# Substitutions in an antibody Fv against ribonuclease VapC

The surface this antibody covers on the bacterial ribonuclease VapC is built from helices, a short stretch of strand and their connecting loops. It mixes hydrophobic side chains with polar and charged ones. All structures and outcomes here come from comparing computed models, and none is measured.

Target sequence: MAVVDSGPLIAALNRADPHHRSCLEILTSLRHDVVVPALCVAEVAYLIGRRLGAEVEASFLAGLQALDVQGPSPEDWPPVAELVRRFADLPLGGTDASVVVLAERLEADHLVTLDRCHFSVVRPRGVEVLFPKRGG

Starting Fv: VH: EVQLVESGGGLVQPGGSLRLSCAASGFTFSRALMNWVRQAPGKGLEWVGFIRNESHGSTTEYSTSVKGRFTISRDNSKNTLYLQMNSLRAEDTAVYYCARSGFVLGMDFWGQGTLVTVSS VL: DIQMTQSPSSLSASVGDRVTITCRASSSINTLHWYQQKPGKAPKLLIYDITTLQSGVPSRFSGSGSGTDYTLTISSLQPEDFATYYCQQTYSYPWTFGQGTKLEIK

Backbone model:
Amino acid sequence: MAVVDSGPLIAALNRADPHHRSCLEILTSLRHDVVVPALCVAEVAYLIGRRLGAEVEASFLAGLQALDVQGPSPEDWPPVAELVRRFADLPLGGTDASVVVLAERLEADHLVTLDRCHFSVVRPRGVEVLFPKRGG
Amino acid sequence: EVQLVESGGGLVQPGGSLRLSCAASGFTFSRALMNWVRQAPGKGLEWVGFIRNESHGSTTEYSTSVKGRFTISRDNSKNTLYLQMNSLRAEDTAVYYCARSGFVLGMDFWGQGTLVTVSS
Amino acid sequence: DIQMTQSPSSLSASVGDRVTITCRASSSINTLHWYQQKPGKAPKLLIYDITTLQSGVPSRFSGSGSGTDYTLTISSLQPEDFATYYCQQTYSYPWTFGQGTKLEIK
């Protein structure tokens, strides 16, 4: 099971993105068991709406009903806050911290991201960080 | 190996009831959006409805032709999708398929179907 | 309800021919899929989101279109392409299929 960050979601919606094909495959394949963090949805919707227009944003939002979309549980908010304080100098934002906490709570095999800067430093415990390939 | 296997089809009288099942394996059923689609003999495909995954509260949508008579449900502990059909009519005679929708909502995997015949 | 109207209803063609099937929506849509169904079998997804080939679908299949007008093209018809083809919109509830196009190979 994989938790998928905002970067791969954005790439899957943009045919011109060098990671488009590999990220779309992750989201549509029966071989991949994926969870989308709810806090990532707002970032993706904002950027896709501005970059690709309202019809692509609407298609993204409609497609979420076919994916497992999970927000923080009530018990997640303290660990999210702790990570933000711990990595304040990076900085690690609340959205990225929520992705880490969700991945740990769900015992994900992978965290799929395009953000090498944050996720080369911040590693979810027991979770392998996977960077999708270009040109796929 | 992904499998969807429908069962419970048969002959039923008009006004009767029947419950169809779809057994799923090879993927995480509780995370999937699941559809029923039917095909009357010699006719085209008709979407019956769907049930959303567990994270969306397993909420349902129905075609206008079946709304109020049919109920889609799921038992995630048994990896099973259900279609409860009530107040059956002759025009409900069809092969009934279950199918999974992926992120782009296309139905990327289908069962083999089960035949329901509504006849007196 | 959005009606999907396919043309032609049936078609005969020879191996190697270029075949085009059209699908017209009664109002503008942005999400459309194509399915292939062989006799006695369940449908198979060929193309999703207008243009994207499903995994394992040969490159001779392609999709295009926008608004109300969409096409499925088979660039060089093969004997195994004998089937009925359906378009489907997933833009608005209820989700609807076209009536189908039966492709016969001479």

The prefixes H: and L: mark the antibody's heavy and light chains, each numbered sequentially, and residues without a prefix belong to the target. Each variant is built on the baseline, the best design so far, and compared with it.

## L:tyrosine 48 to arginine

Changing L:tyrosine 48 to arginine greatly weakens predicted binding. The framework tyrosine rests against Leu24, whereas arginine only grazes Leu24 and Thr28. Farther away, H:Ser55 loses its hydrogen bond to the Val69 backbone, and H:Phe103 leaves Phe60. A flexible, charged side chain is probably a poor replacement for a ring beside leucine. The baseline keeps its tyrosine.

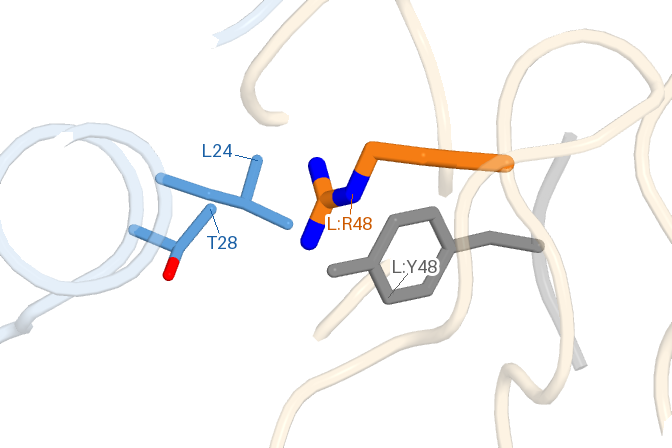
L:tyrosine 48 (gray) to arginine (orange), with target residues Leu24 and Thr28 in blue. These views use one predicted model apiece and draw its polar contacts as dashes; only those that persist from model to model count as bonds in the text.

## H:histidine 56 to tyrosine and L:tryptophan 95 to phenylalanine

Scoring H:histidine 56 to tyrosine together with L:tryptophan 95 to phenylalanine suggests much poorer binding. In the baseline, H:His56 of CDR-H2 hydrogen-bonds to the backbone of Leu64 and Leu67 and lies against Gln65 and Val69. L:Trp95 has no consistent target contact.

The variant cannot be placed reliably on the target, so there are no new contacts to interpret. Tyrosine may not fit the histidine's site, or the tryptophan may support neighboring loops. Both substitutions are dropped.

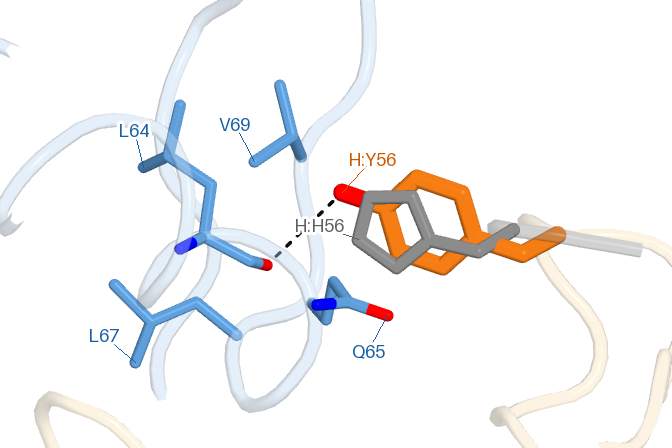
H:histidine 56 to tyrosine, with Leu64, Gln65, Leu67 and Val69.

## L:asparagine 30 to serine and L:threonine 51 to aspartate

What changing L:asparagine 30 to serine and L:threonine 51 to aspartate does, basically, is boost predicted binding. In CDR-L1, serine keeps a hydrogen bond to Glu55 but gives up those to Ser59 and the Glu55 backbone. In CDR-L2, aspartate turns a hydrogen bond with Arg15 into a salt bridge. Pairing opposite charges plausibly outweighs the lost bonds, although neither substitution is tested alone. Both enter the baseline.

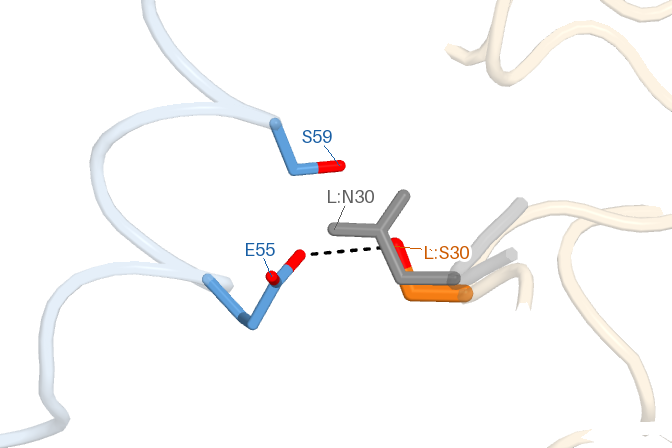
L:asparagine 30 to serine, with Glu55 and Ser59.

## H:valine 104 to phenylalanine

Modelled binding improves after changing H:valine 104 to phenylalanine. Valine at this CDR-H3 position reaches only Thr28, while the larger ring also meets Leu13 and Leu24. Elsewhere, L:Thr52 picks up a hydrogen bond to Arg15, and H:Leu105 loses touch with Ala62. Covering more hydrophobic surface probably explains the gain, since it shields the leucines from water. The phenylalanine is carried forward.

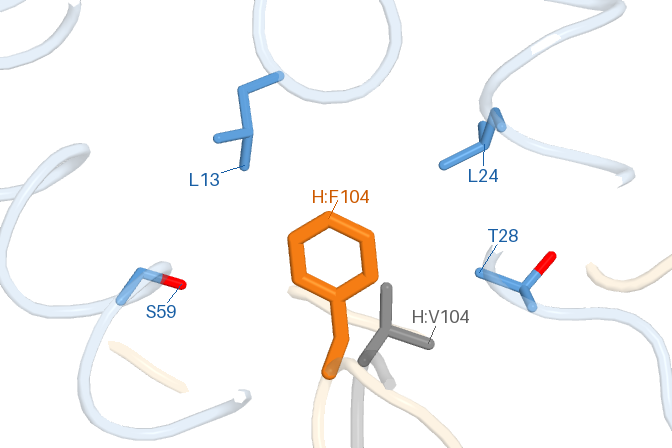
H:valine 104 to phenylalanine, with Leu13, Leu24, Thr28 and Ser59.

## H:phenylalanine 27 to tyrosine

Changing H:phenylalanine 27 to tyrosine leaves predicted binding essentially unchanged. The CDR-H1 phenylalanine leans on Leu30, and tyrosine, with its added hydroxyl, only brushes it. This particular contact seems to matter little, and the baseline stays as it is.

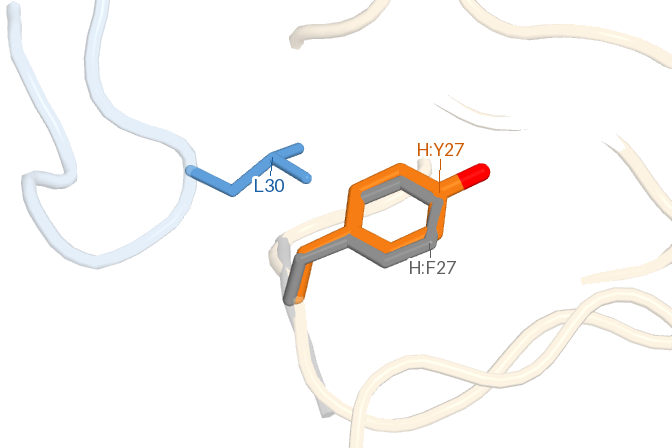
H:phenylalanine 27 to tyrosine, beside Leu30.

## H:threonine 28 to serine, L:aspartate 49 to tyrosine and L:threonine 52 to tyrosine

Modelling H:threonine 28 to serine, L:aspartate 49 to tyrosine and L:threonine 52 to tyrosine together suggests better binding. Serine in CDR-H1 touches and hydrogen-bonds to Asp33 just as threonine does. In CDR-L2, L:Asp49 makes only marginal contact with Arg15 and Ser59 in the baseline, whereas L:Tyr49 lies against Ser59 and hydrogen-bonds to it. L:Tyr52 preserves the bond to Arg15 and adds packing against Arg15, His20 and Leu24.

Tyrosine offers both a broad ring and a polar tip, which likely suits this mixed surface. Still, the result belongs to the group, and all three substitutions join the baseline.

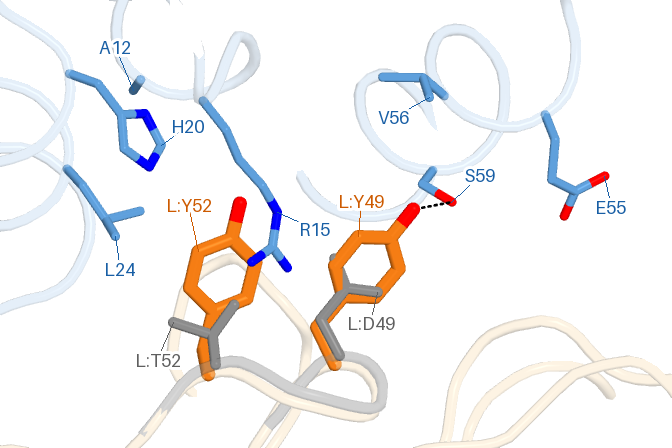
L:threonine 52 to tyrosine and L:aspartate 49 to tyrosine, with a target patch including Arg15, His20, Leu24 and Ser59.

## H:phenylalanine 103 to alanine

The basic effect of changing H:phenylalanine 103 to alanine is to reduce predicted binding. This CDR-H3 ring nestles among Leu13, Leu27, Phe60, Gly63 and Leu67. Alanine reaches none of them and merely skims Thr28, while neighboring H:Phe104 shifts from Thr28 to Ser59. The ring apparently fills a hydrophobic pocket and helps position the loop, which a methyl group cannot do. The baseline retains it.

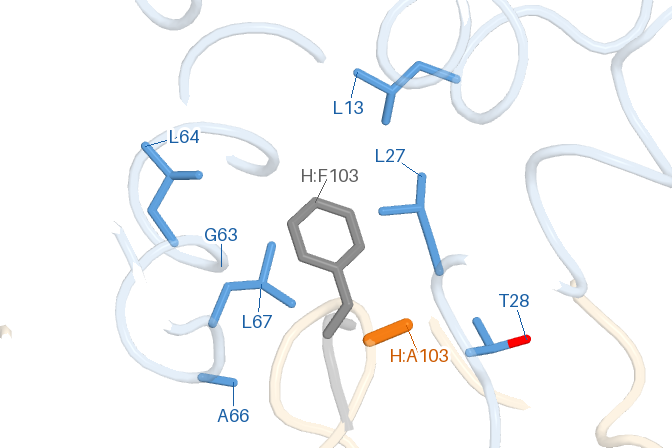
H:phenylalanine 103 to alanine, with Leu13, Leu27, Thr28, Gly63 and Leu67 among the surrounding residues.

## H:serine 55 to aspartate and L:tyrosine 49 to glutamine

Computed binding deteriorates sharply after changing H:serine 55 to aspartate and L:tyrosine 49 to glutamine. The serine hydrogen-bonds to Asp68 and the Val69 backbone. Aspartate loses these bonds and sets its negative charge beside that of Asp68. Meanwhile, glutamine hardly reaches Ser59, the tyrosine's partner. Repulsion and lost contact may both contribute, and neither substitution is kept.

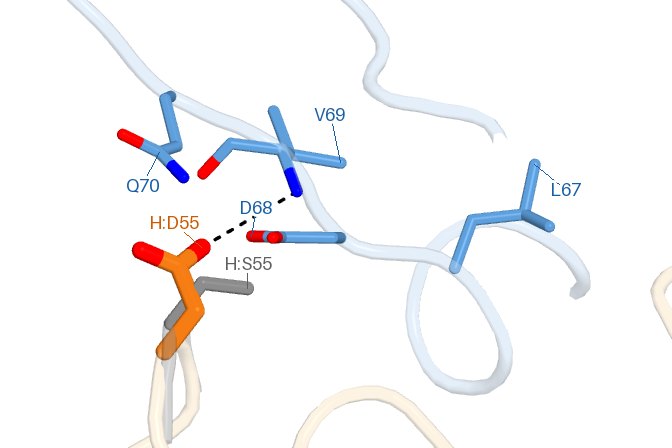
H:serine 55 to aspartate, with Leu67, Asp68, Val69 and Gln70.

## H:serine 101 to valine and H:phenylalanine 109 to proline

Changing H:serine 101 to valine and H:phenylalanine 109 to proline leaves expected binding about the same. Both lie in CDR-H3. Valine, like serine, scarcely meets Ala66, and proline's nonpolar ring takes over the contact with Leu30. That continuity may explain why such different side chains are tolerated. The baseline does not change.

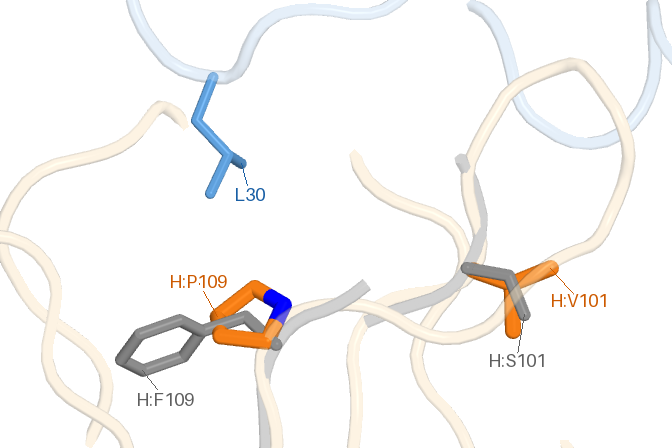
H:phenylalanine 109 to proline and H:serine 101 to valine, with Leu30.

## L:tyrosine 48 to valine, L:tyrosine 52 to phenylalanine and L:tyrosine 93 to glutamine

Scoring L:tyrosine 48 to valine, L:tyrosine 52 to phenylalanine and L:tyrosine 93 to glutamine together suggests poorer binding. Valine loses what is by now a faint contact with Leu24 and Thr28. L:Phe52, lacking the hydroxyl, gives up Arg15 and His20 and settles against Arg21, Leu24 and Glu25. In CDR-L3, glutamine fails to maintain the hydrogen bond to Gln65. The missing hydrogen bonds are a plausible cause, but the effects cannot be separated. All three tyrosines stay.

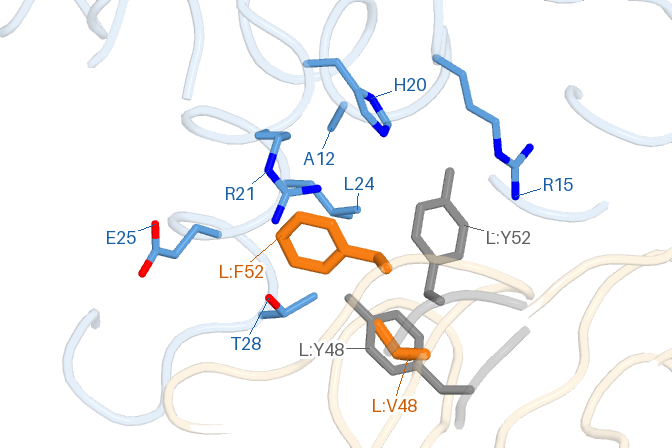
L:tyrosine 52 to phenylalanine and L:tyrosine 48 to valine, near Arg15, His20, Arg21, Leu24, Glu25 and Thr28.

## L:tyrosine 48 to glutamate

What changing L:tyrosine 48 to glutamate does is reduce modelled binding. Tyrosine lightly touches Leu24 and Thr28, while glutamate makes no lasting target contact. In addition, H:Phe103 loses Leu13 and Leu27, and H:Phe104 loses Thr28. Since every variant replacing this tyrosine also disturbs CDR-H3 contacts, its ring may brace that loop. It remains in the baseline.

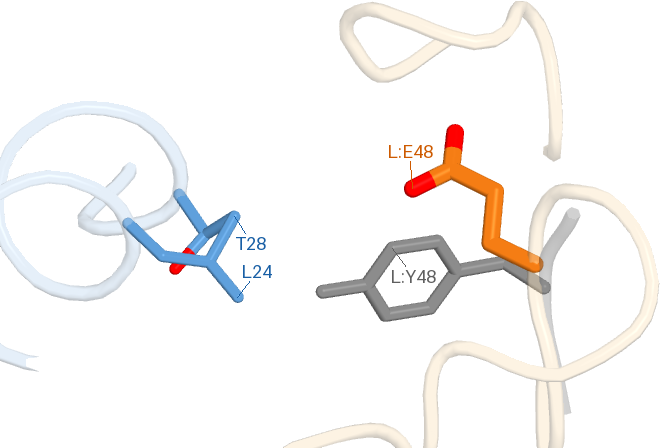
L:tyrosine 48 to glutamate, with Leu24 and Thr28.

## H:asparagine 53 to aspartate and H:phenylalanine 103 to leucine

Predicted binding falls steeply after changing H:asparagine 53 to aspartate and H:phenylalanine 103 to leucine. The CDR-H2 asparagine hydrogen-bonds to the Leu67 backbone. Aspartate lacks the amide's hydrogen-bond donor and brings a like charge close to Asp68. Leucine, although hydrophobic, leaves the phenylalanine's pocket and only grazes Leu24. Either loss could be costly, and the pair is discarded.

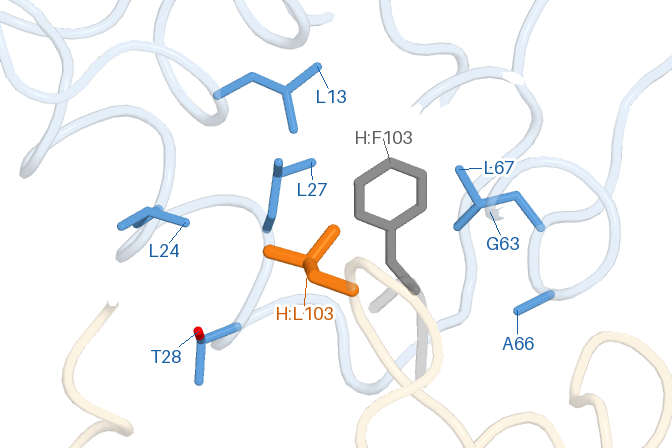
H:phenylalanine 103 to leucine, with surrounding residues including Leu13, Leu24, Leu27, Gly63 and Leu67.

## H:arginine 31 to methionine and H:phenylalanine 103 to valine

Changing H:arginine 31 to methionine and H:phenylalanine 103 to valine severely weakens computed binding. The CDR-H1 arginine forms salt bridges with Asp33 and Asp68 and lies against Val35. No dependable model of the variant complex emerges, so the explanation rests on chemistry: methionine cannot form salt bridges, and valine is probably too short for the pocket. The baseline keeps both original residues.

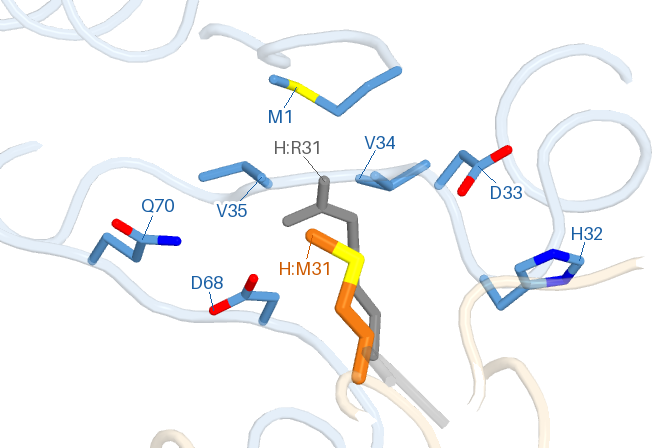
H:arginine 31 to methionine, with a target region including Asp33, Val35 and Asp68.

## H:asparagine 53 to tyrosine

Modelling H:asparagine 53 to tyrosine suggests far poorer binding. Tyrosine rests against Asp68 but forfeits the hydrogen bond to the Leu67 backbone. Its neighbors lose backbone bonds too, H:Ser55 with Val69 and H:His56 with Leu64. A compact, neutral amide seems to let CDR-H2 sit snugly here, whereas a bulky ring may displace the loop. The asparagine stays.

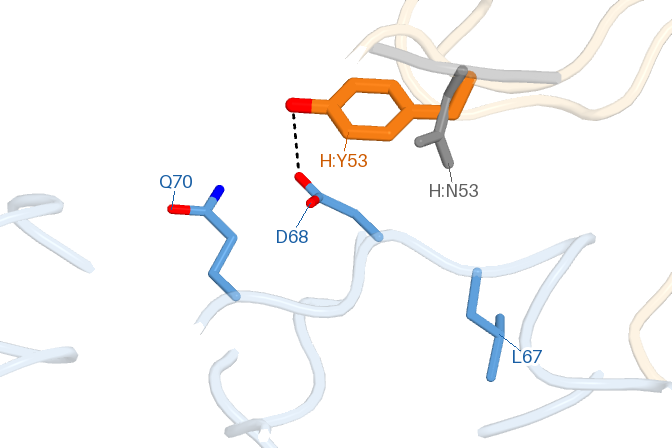
H:asparagine 53 to tyrosine, with Leu67, Asp68 and Gln70.

## H:serine 101 to alanine

Changing H:serine 101 to alanine basically leaves predicted binding as it is. Either side chain only skirts Ala66, and a lost contact between H:Leu33 and Gln65 has no evident cost. As the earlier valine also suggests, the hydroxyl appears dispensable. The baseline is unchanged.

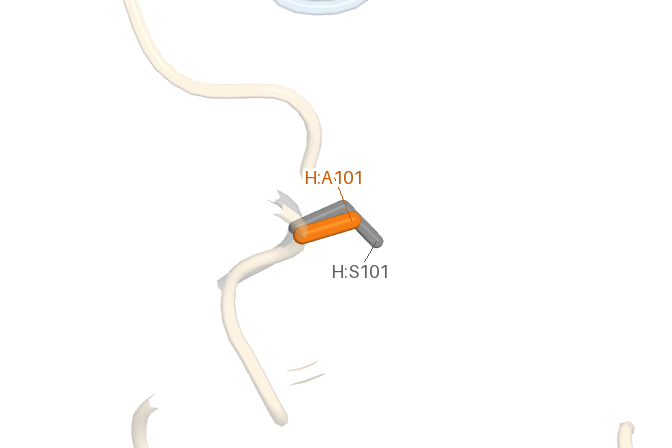
H:serine 101 to alanine, with no target residue near enough to be drawn.

## The final design

The best design combines H:threonine 28 to serine, H:valine 104 to phenylalanine, L:asparagine 30 to serine, L:aspartate 49 to tyrosine, L:threonine 51 to aspartate and L:threonine 52 to tyrosine. It is predicted to bind far better than the starting Fv, and its interface is modelled with confidence.

Final Fv: VH: EVQLVESGGGLVQPGGSLRLSCAASGFSFSRALMNWVRQAPGKGLEWVGFIRNESHGSTTEYSTSVKGRFTISRDNSKNTLYLQMNSLRAEDTAVYYCARSGFFLGMDFWGQGTLVTVSS VL: DIQMTQSPSSLSASVGDRVTITCRASSSISTLHWYQQKPGKAPKLLIYYIDYLQSGVPSRFSGSGSGTDYTLTISSLQPEDFATYYCQQTYSYPWTFGQGTKLEIK

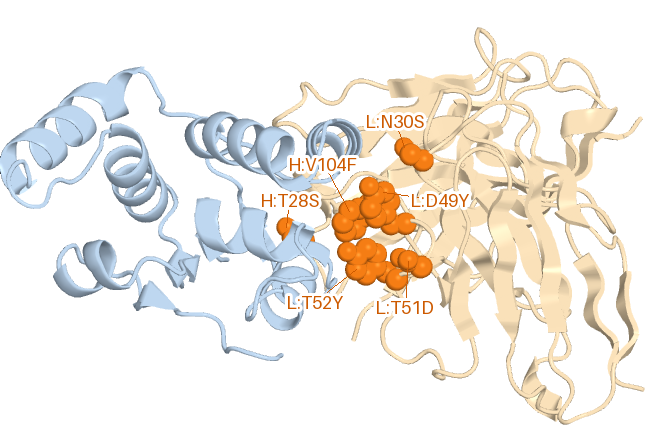
The final complex, with the target in pale blue, the antibody in pale orange and the substituted side chains as orange spheres.

## What VapC wants from a binder

The predictions favor large aromatic side chains on the hydrophobic patch: H:Phe103 in the pocket lined by Leu13, Leu27, Phe60 and Leu67, and H:Phe104 against Leu13 and Thr28. L:Tyr48 appears to support them despite little direct contact.

Around this patch, they favor complementary charges, with H:Arg31 facing Asp33 and Asp68, and L:Asp51 facing Arg15. The polar side chains of H:Asn53, H:Ser55 and H:His56 hydrogen-bond along the backbone from Leu64 to Val69. L:Tyr49, L:Tyr52 and L:Tyr93 bond to Ser59, Arg15 and Gln65, respectively. Apart from H:Asn53, these surrounding preferences rest on combined substitutions and are less certain.

The models argue against shrinking H:Phe103, putting a charge in place of L:Tyr48 or a bulky ring in place of H:Asn53, and probably against acidic side chains near Asp68. H:Phe27, H:Ser101 and H:Phe109 tolerate the substitutions tried, with no predicted gain.